Client: The target is a DUF2007 domain-containing protein from Cytophagales.

Target sequence: MDNWQKVFTNNQQHKAEIVKAVLEENDISAVVVSKKDSLYQLGNYEVYVSSENVLSAVKMINDDIHFE

Starting nanobody sequence: QVQLVESGGGLVQAGGSLRLSCAASGRTDNIYRMGWFRQAPGKEREFVAAIGLYTSRTHYADSVKGRFTISRDNAKNTVYLQMNSLKPEDTAVYYCAALPVGSGGVPSPEEYDYWGQGTQVTVSS

In silico complex, binder last:
């Protein structure tokens, strides 16, 4: 768990799961973490990758994944 | 809870073209990939083409590369298969398929969770 960094966050679980699936198709291991611990803070879903994959993951998320 | 409906099949002369459509309805927000498979009489169902709904990345079987193009409509959960330079060996029932997230990602018939009823394509010489 050390050296894992957040590369994506969204309030919709399916979007975080899609990001994870795209990263893993490209051999980037990723985990989705649910963060629901605060009152009135609705569930957030975050995607983490290891630190050596952060730049590749961020580029792929920004350039290759289109939710609209 | 996803329904897939294919259309556009029919009879066409060799060398001709057809465009297949597959419309997805129901709970479609977690559908990650859609694709086409085909099955000729007496043969196993085989992969034809797939597209990532959020990446637009495409994959094709070697037998159709350069002749078939898969695409999608951004607003309507519809995928298309443009089939050009059709050959008699392309004759088959064509099935649309959809893969939701969390299903394990290899493109095979065993990995797709949702299937259409199929549309017949017949290519005559």
């Amino acid at each position: 768990m050390d050296n894992w960094q957040k590369v994506f966050t969204n309030n919709q679980q399916h979007k975080a799961e899609i990001v994870k699936a795209v990263l893993e198709e490209n051999d980037i291991s990723a985990v989705v973490v649910s963060k629901k611990d605060s009152l009135y803070q609705l569930g957030n879903y975050e995607v983490y990758v290891s630190s050596e994959n952060v730049l590749s993951a961020v580029k792929m998320i920004n350039d290759d994944i289109h939710f609209e | 809870q996803v329904q897939l409906v294919e259309s556009g099949g029919g009879l066409v002369q060799a060398g001709g073209s057809l465009r297949l459509s597959c419309a997805a309805s129901g709970r479609t927000d977690n559908i990650y990939r859609m694709g086409w498979f085909r099955q000729a009489p007496g043969k196993e169902r085989e992969f034809v083409a797939a597209i990532g709904l959020y990446t637009s990345r495409t994959h094709y079987a070697d037998s159709v590369k350069g002749r078939f193009t898969i695409s999608r409509d951004n607003a309507k959960n519809t995928v298309y298969l443009q089939m050009n330079s059709l050959k008699p060996e392309d004759t088959a029932v064509y099935y649309c398929a959809a893969l939701p997230v969390g299903s394990g990602g290899v493109p095979s018939p065993e990995e797709y969770d949702y299937w259409g009823q199929g549309t017949q394509v017949t290519v005559s010489s």

Consultant: The structures, and every verdict on whether binding rises, falls or holds, are computed rather than measured.

Client: Numbering sequentially along each chain, what does Y54F do in the nanobody's CDR2?

Consultant: It is predicted to weaken binding sharply. Y54 rests against target I18 and F67, and its backbone hydrogen-bonds to that of target H66. The F54 candidate cannot be placed reliably on the target. Only a hydroxyl is removed, so that group may matter, though the known contacts do not show why.

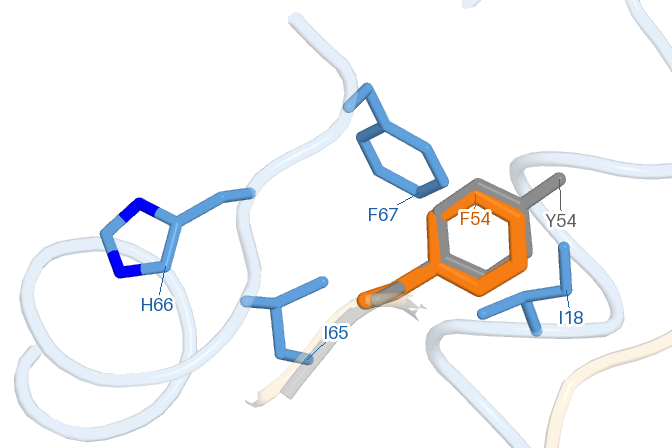
Y54F near target I18, I65, H66 and F67, with the old side chain gray, the new one orange and target residues blue. Here and below, any dashes link polar atoms that lie close in one sampled model; the text follows the consensus of the predictions, so the two can differ.

Client: What about Y32L, in CDR1?

Consultant: The modelled interaction gets weaker. Y32 lies against A21, V22 and E25 on a target helix and hydrogen-bonds to E25. With leucine, the binding arrangement is uncertain. Leucine is still hydrophobic, but probably cannot replace a broad ring carrying a polar tip.

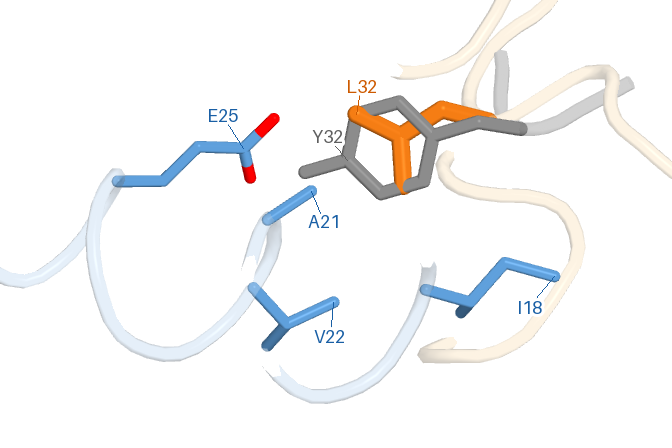
Y32L beside target I18, A21, V22 and E25.

Client: And G105K, in CDR3?

Consultant: This mutation is expected to enhance affinity greatly, and it becomes part of the best design so far. Neither glycine nor lysine touches the target consistently, so direct contacts don't explain the gain. Lysine might restrict the loop's flexibility, or offer a favorable charge near an acidic target.

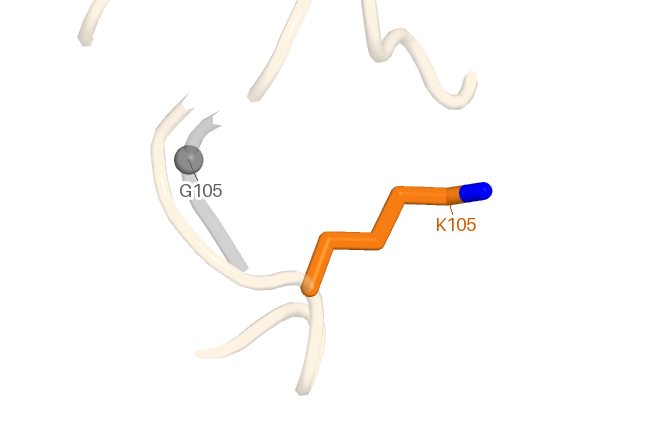
G105K, with the old binder laid onto the new pose and no target residue close enough to draw.

Client: With K105 in place, how does V101I fare?

Consultant: It is predicted to diminish binding considerably. Both side chains at this CDR3 position meet target E17 and I18, but binder D29 loses its contact with target H14. Perhaps the extra carbon crowds a snug site and shifts the neighboring loop.

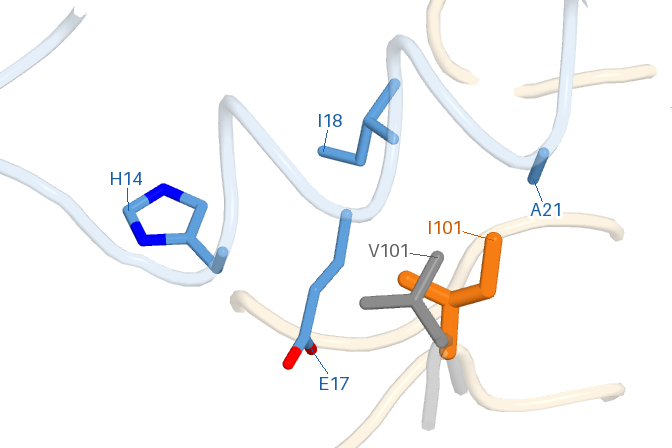
V101I with target H14, E17, I18 and A21.

Client: What happens with T55D, in CDR2?

Consultant: The modelled interaction gets much weaker. T55 sits against target V22 in the starting design, while the aspartate candidate has no dependable placement. A negative charge plausibly suits neither that hydrophobic neighbor nor the nearby acidic target D64.

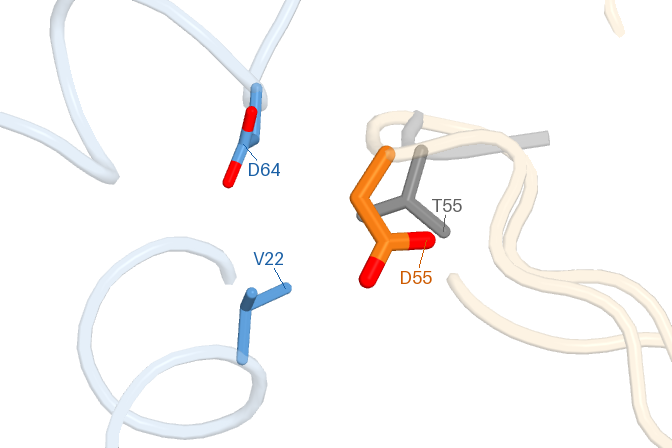
T55D beside target V22 and D64.

Client: How about P107G, in CDR3?

Consultant: Expect a large reduction in predicted affinity. P107 only grazes target A21 and E25, yet with glycine no convincing complex emerges. Proline restricts the backbone and glycine frees it, so this residue may matter mainly for loop shape.

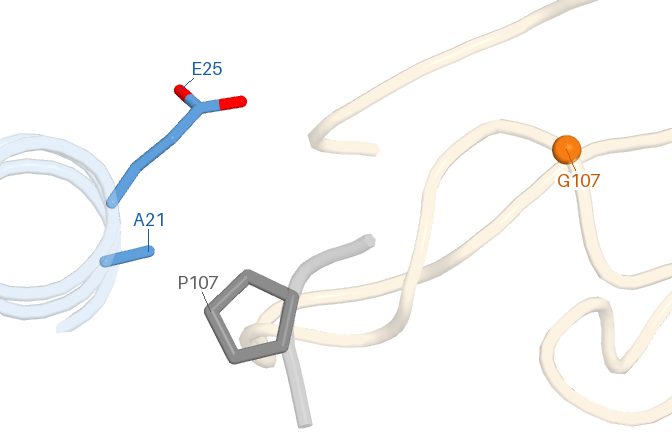
P107G near target A21 and E25, with the variant laid onto the earlier design's pose.

Client: What does Y54S do?

Consultant: It is predicted to weaken binding substantially. Serine has a hydroxyl but no ring to cover target I18 and F67, and the candidate's position on the target is unresolved. Taken with Y54F, this suggests that neither a ring nor a hydroxyl alone is enough.

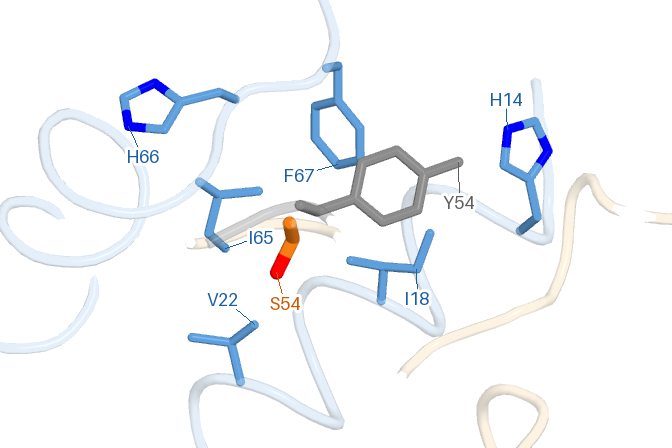
Y54S laid onto the earlier design's pose, with target H14, I18, V22, I65, H66 and F67.

Client: And Y32R?

Consultant: Affinity is expected to be greatly reduced. Arginine could in principle pair with target E25, but the prediction yields no trustworthy arrangement. Its flexible, charged chain is probably a poor substitute for the ring over target A21 and V22, and binder R33 already forms a salt bridge with E25.

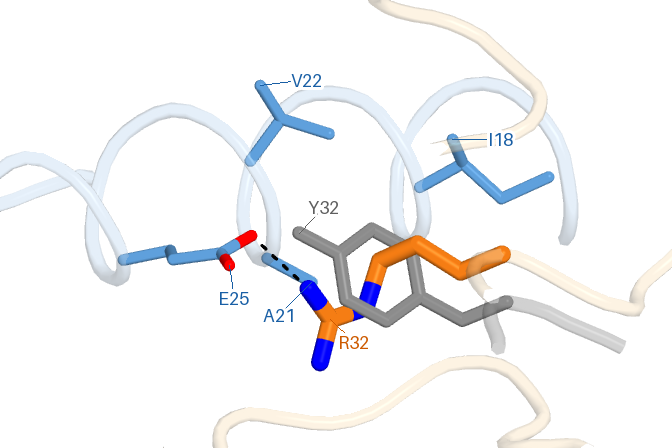
Y32R among target I18, A21, V22 and E25.

Client: What comes of N30Y, in CDR1?

Consultant: It is predicted to strengthen binding, and joins K105 in the best design so far. Asparagine only brushes target H14, whereas tyrosine settles against it, likely because an aromatic ring offers histidine a broad surface. Elsewhere, binder V106 gains contact with target E24.

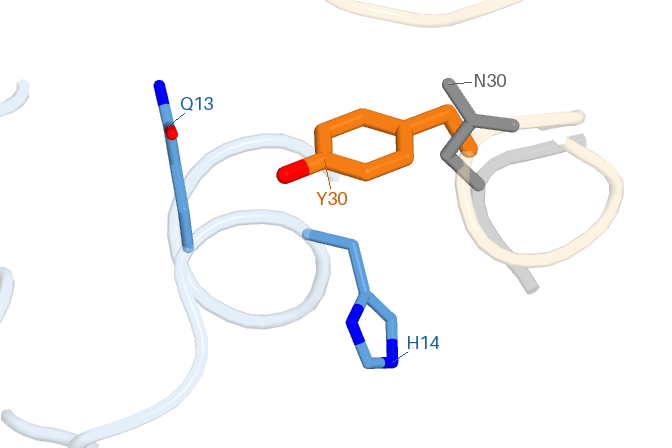
N30Y beside target Q13 and H14.

Client: On that design, what is the effect of Y54T?

Consultant: The modelled interaction gets far weaker. Threonine keeps the contacts with target I18 and F67 and the backbone bond to H66, and adds target I65. Binder T55 also closes on target V22, but binder Y32 loses a contact it had with I18. My inference is that a small side chain can reach the same neighbors without filling the space as tyrosine does.

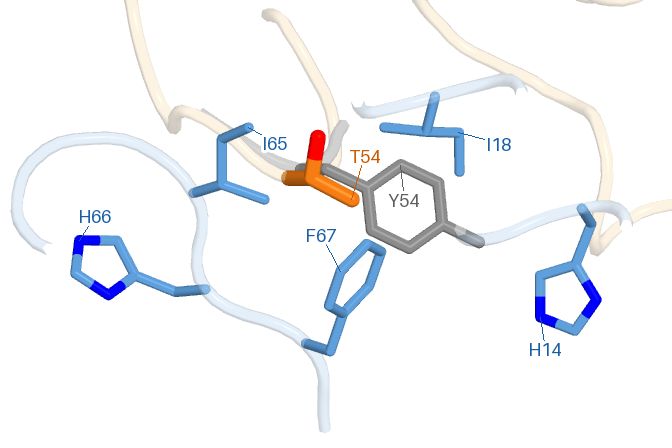
Y54T with target H14, I18, I65, H66 and F67.

Client: What about P107W?

Consultant: This is predicted to diminish binding markedly. Proline lightly touches target A21, while tryptophan finds no lasting contact despite its size, and binder V106 comes away from target E24. That fits the idea that proline holds the loop in shape.

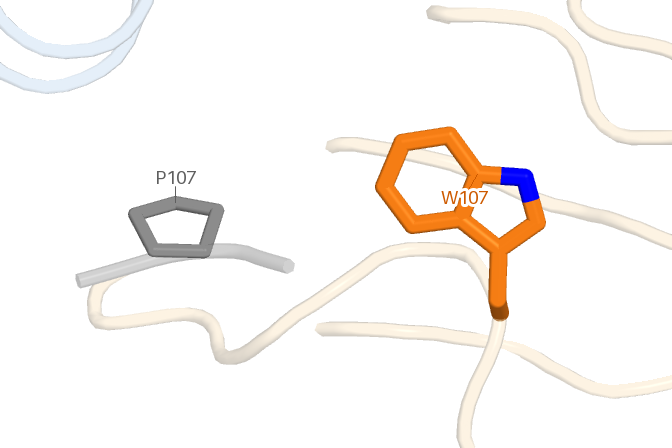
P107W, with the old binder laid onto the new pose and no target residue within drawing range.

Client: How does T55D fare now that Y30 is present?

Consultant: It is again expected to reduce affinity greatly. Here threonine skims target V22, D64 and H66, and aspartate skims only V22 and D64. So little contact changes that repulsion from D64 seems the likelier cause.

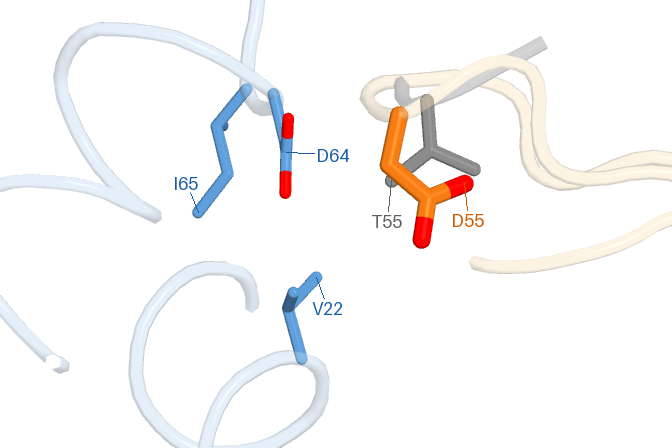
T55D near target V22, D64 and I65.

Client: And V106Y, in CDR3?

Consultant: Predicted binding stays about the same, so V106 is retained. Valine leans on target E24, and tyrosine spreads across A21, E24 and E25. The wider footprint brings no clear benefit, perhaps because this largely charged patch offers a ring little reward.

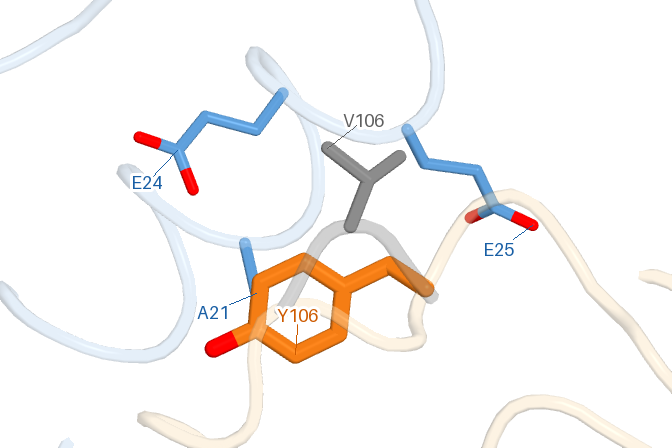
V106Y with target A21, E24 and E25, the old binder laid onto the new pose.

Client: What does P107G do alongside Y30?

Consultant: Once more, the modelled interaction gets much weaker. Proline's light touch on target A21 disappears, as does the contact between binder V106 and target E24. Glycine and tryptophan both cost that neighboring contact, which points toward a structural role for proline.

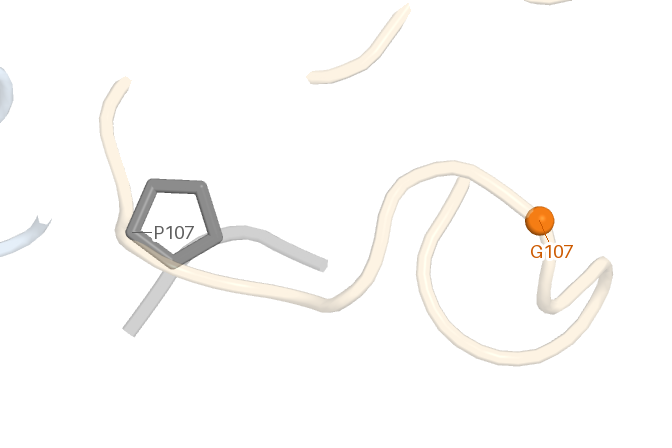
P107G, with the old binder laid onto the new pose and no target residue near enough to show.

Client: What about Y32S?

Consultant: It is predicted to weaken binding severely. In this design Y32 covers target I18, A21 and V22 as well as E25, to which it hydrogen-bonds. The serine candidate has no well-defined placement. Serine is presumably too short to cover the hydrophobic patch or carry its hydroxyl to E25.

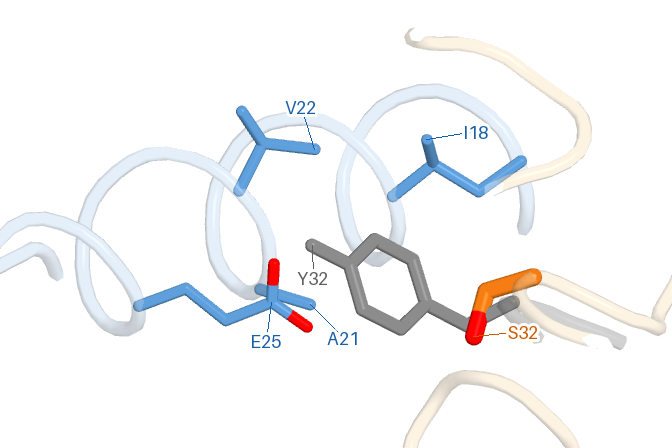
Y32S beside target I18, A21, V22 and E25.

Client: How does V106I compare?

Consultant: Affinity is expected to be essentially unchanged, and valine stays. Isoleucine does not maintain valine's contact with target E24, or any other. Since neither widening nor losing this contact matters much, it probably contributes little in itself.

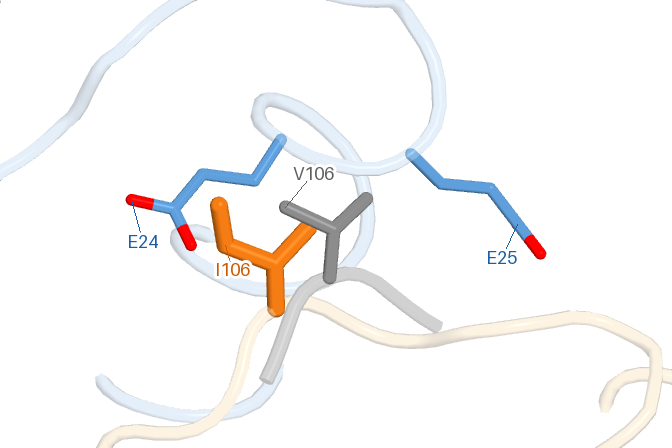
V106I near target E24 and E25.

Client: And Y30S?

Consultant: The mutation is predicted to diminish binding. Tyrosine's firm contact with target H14 gives way to glancing ones with H14 and I18, and a closer approach of binder T55 to target V22 does not compensate. Like the original asparagine, serine seems too small to cover H14.

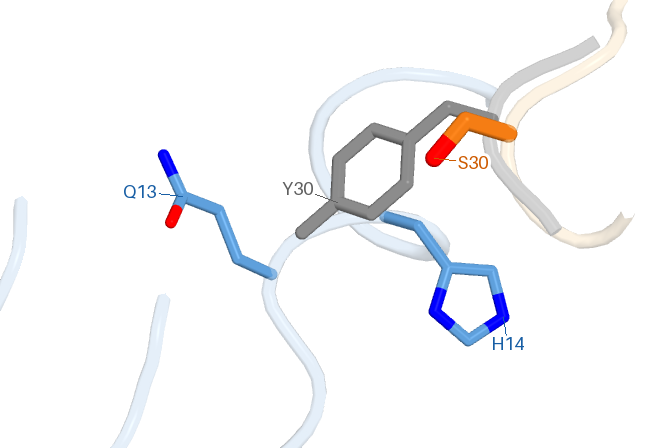
Y30S with target Q13 and H14.

Client: What happens with Y30K?

Consultant: The modelled interaction gets a great deal weaker. Lysine has no persistent contact with the target. Binder D29 also loses target H14 and binder V106 loses target E24, although binder T55 gains V22. A flexible, positive chain apparently cannot stand in for a ring beside this histidine.

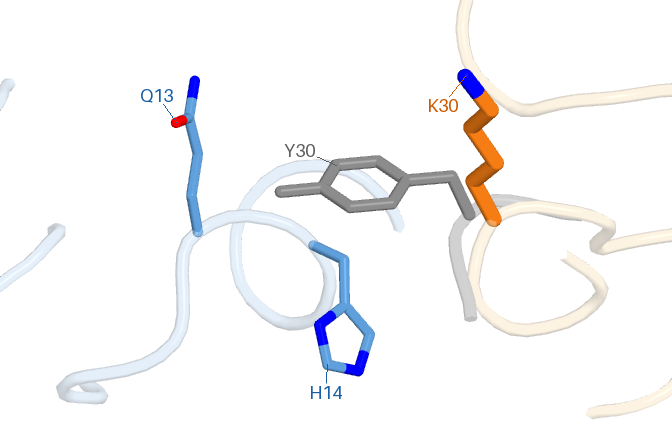
Y30K next to target Q13 and H14.

Client: Which design is best overall?

Consultant: The one carrying G105K and N30Y. It is predicted to bind far more strongly than the starting nanobody, with moderate confidence in its modelled interface.

Final sequence: QVQLVESGGGLVQAGGSLRLSCAASGRTDYIYRMGWFRQAPGKEREFVAAIGLYTSRTHYADSVKGRFTISRDNAKNTVYLQMNSLKPEDTAVYYCAALPVGSGKVPSPEEYDYWGQGTQVTVSS

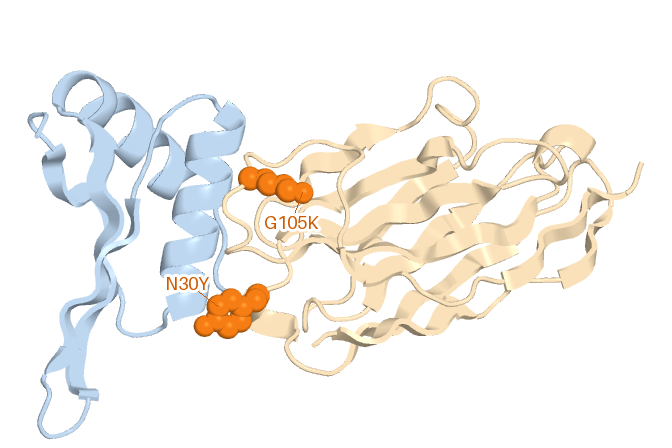
The whole final complex, with the target pale blue, the binder pale orange and the side chains that differ from the start as orange spheres.

Client: So what does this target want from a binder?

Consultant: The predictions favor tyrosines along the target's helical face and the loop beside it. Binder Y32 covers target I18, A21 and V22 while hydrogen-bonding to E25. Binder Y54 lies against target I18 and F67, with a backbone bond to H66, and binder Y30 joins D29 at target H14. Every replacement tried for these tyrosines lowers predicted binding, even phenylalanine at 54.

Around them, binder R33 and R57 form salt bridges with target E25 and D64, though neither is tested by mutation. The predictions prefer compact valine at binder 101 against target E17 and I18, and neutral threonine at 55. Within CDR3 they also favor lysine at 105 and proline at 107, despite little or no direct contact, while 106 accepts valine, isoleucine or tyrosine.

They argue against an acidic side chain near target D64, extra bulk at binder 101, replacing the proline, and trading the tyrosines for small or positively charged residues. Touching more target residues does not by itself improve predicted affinity.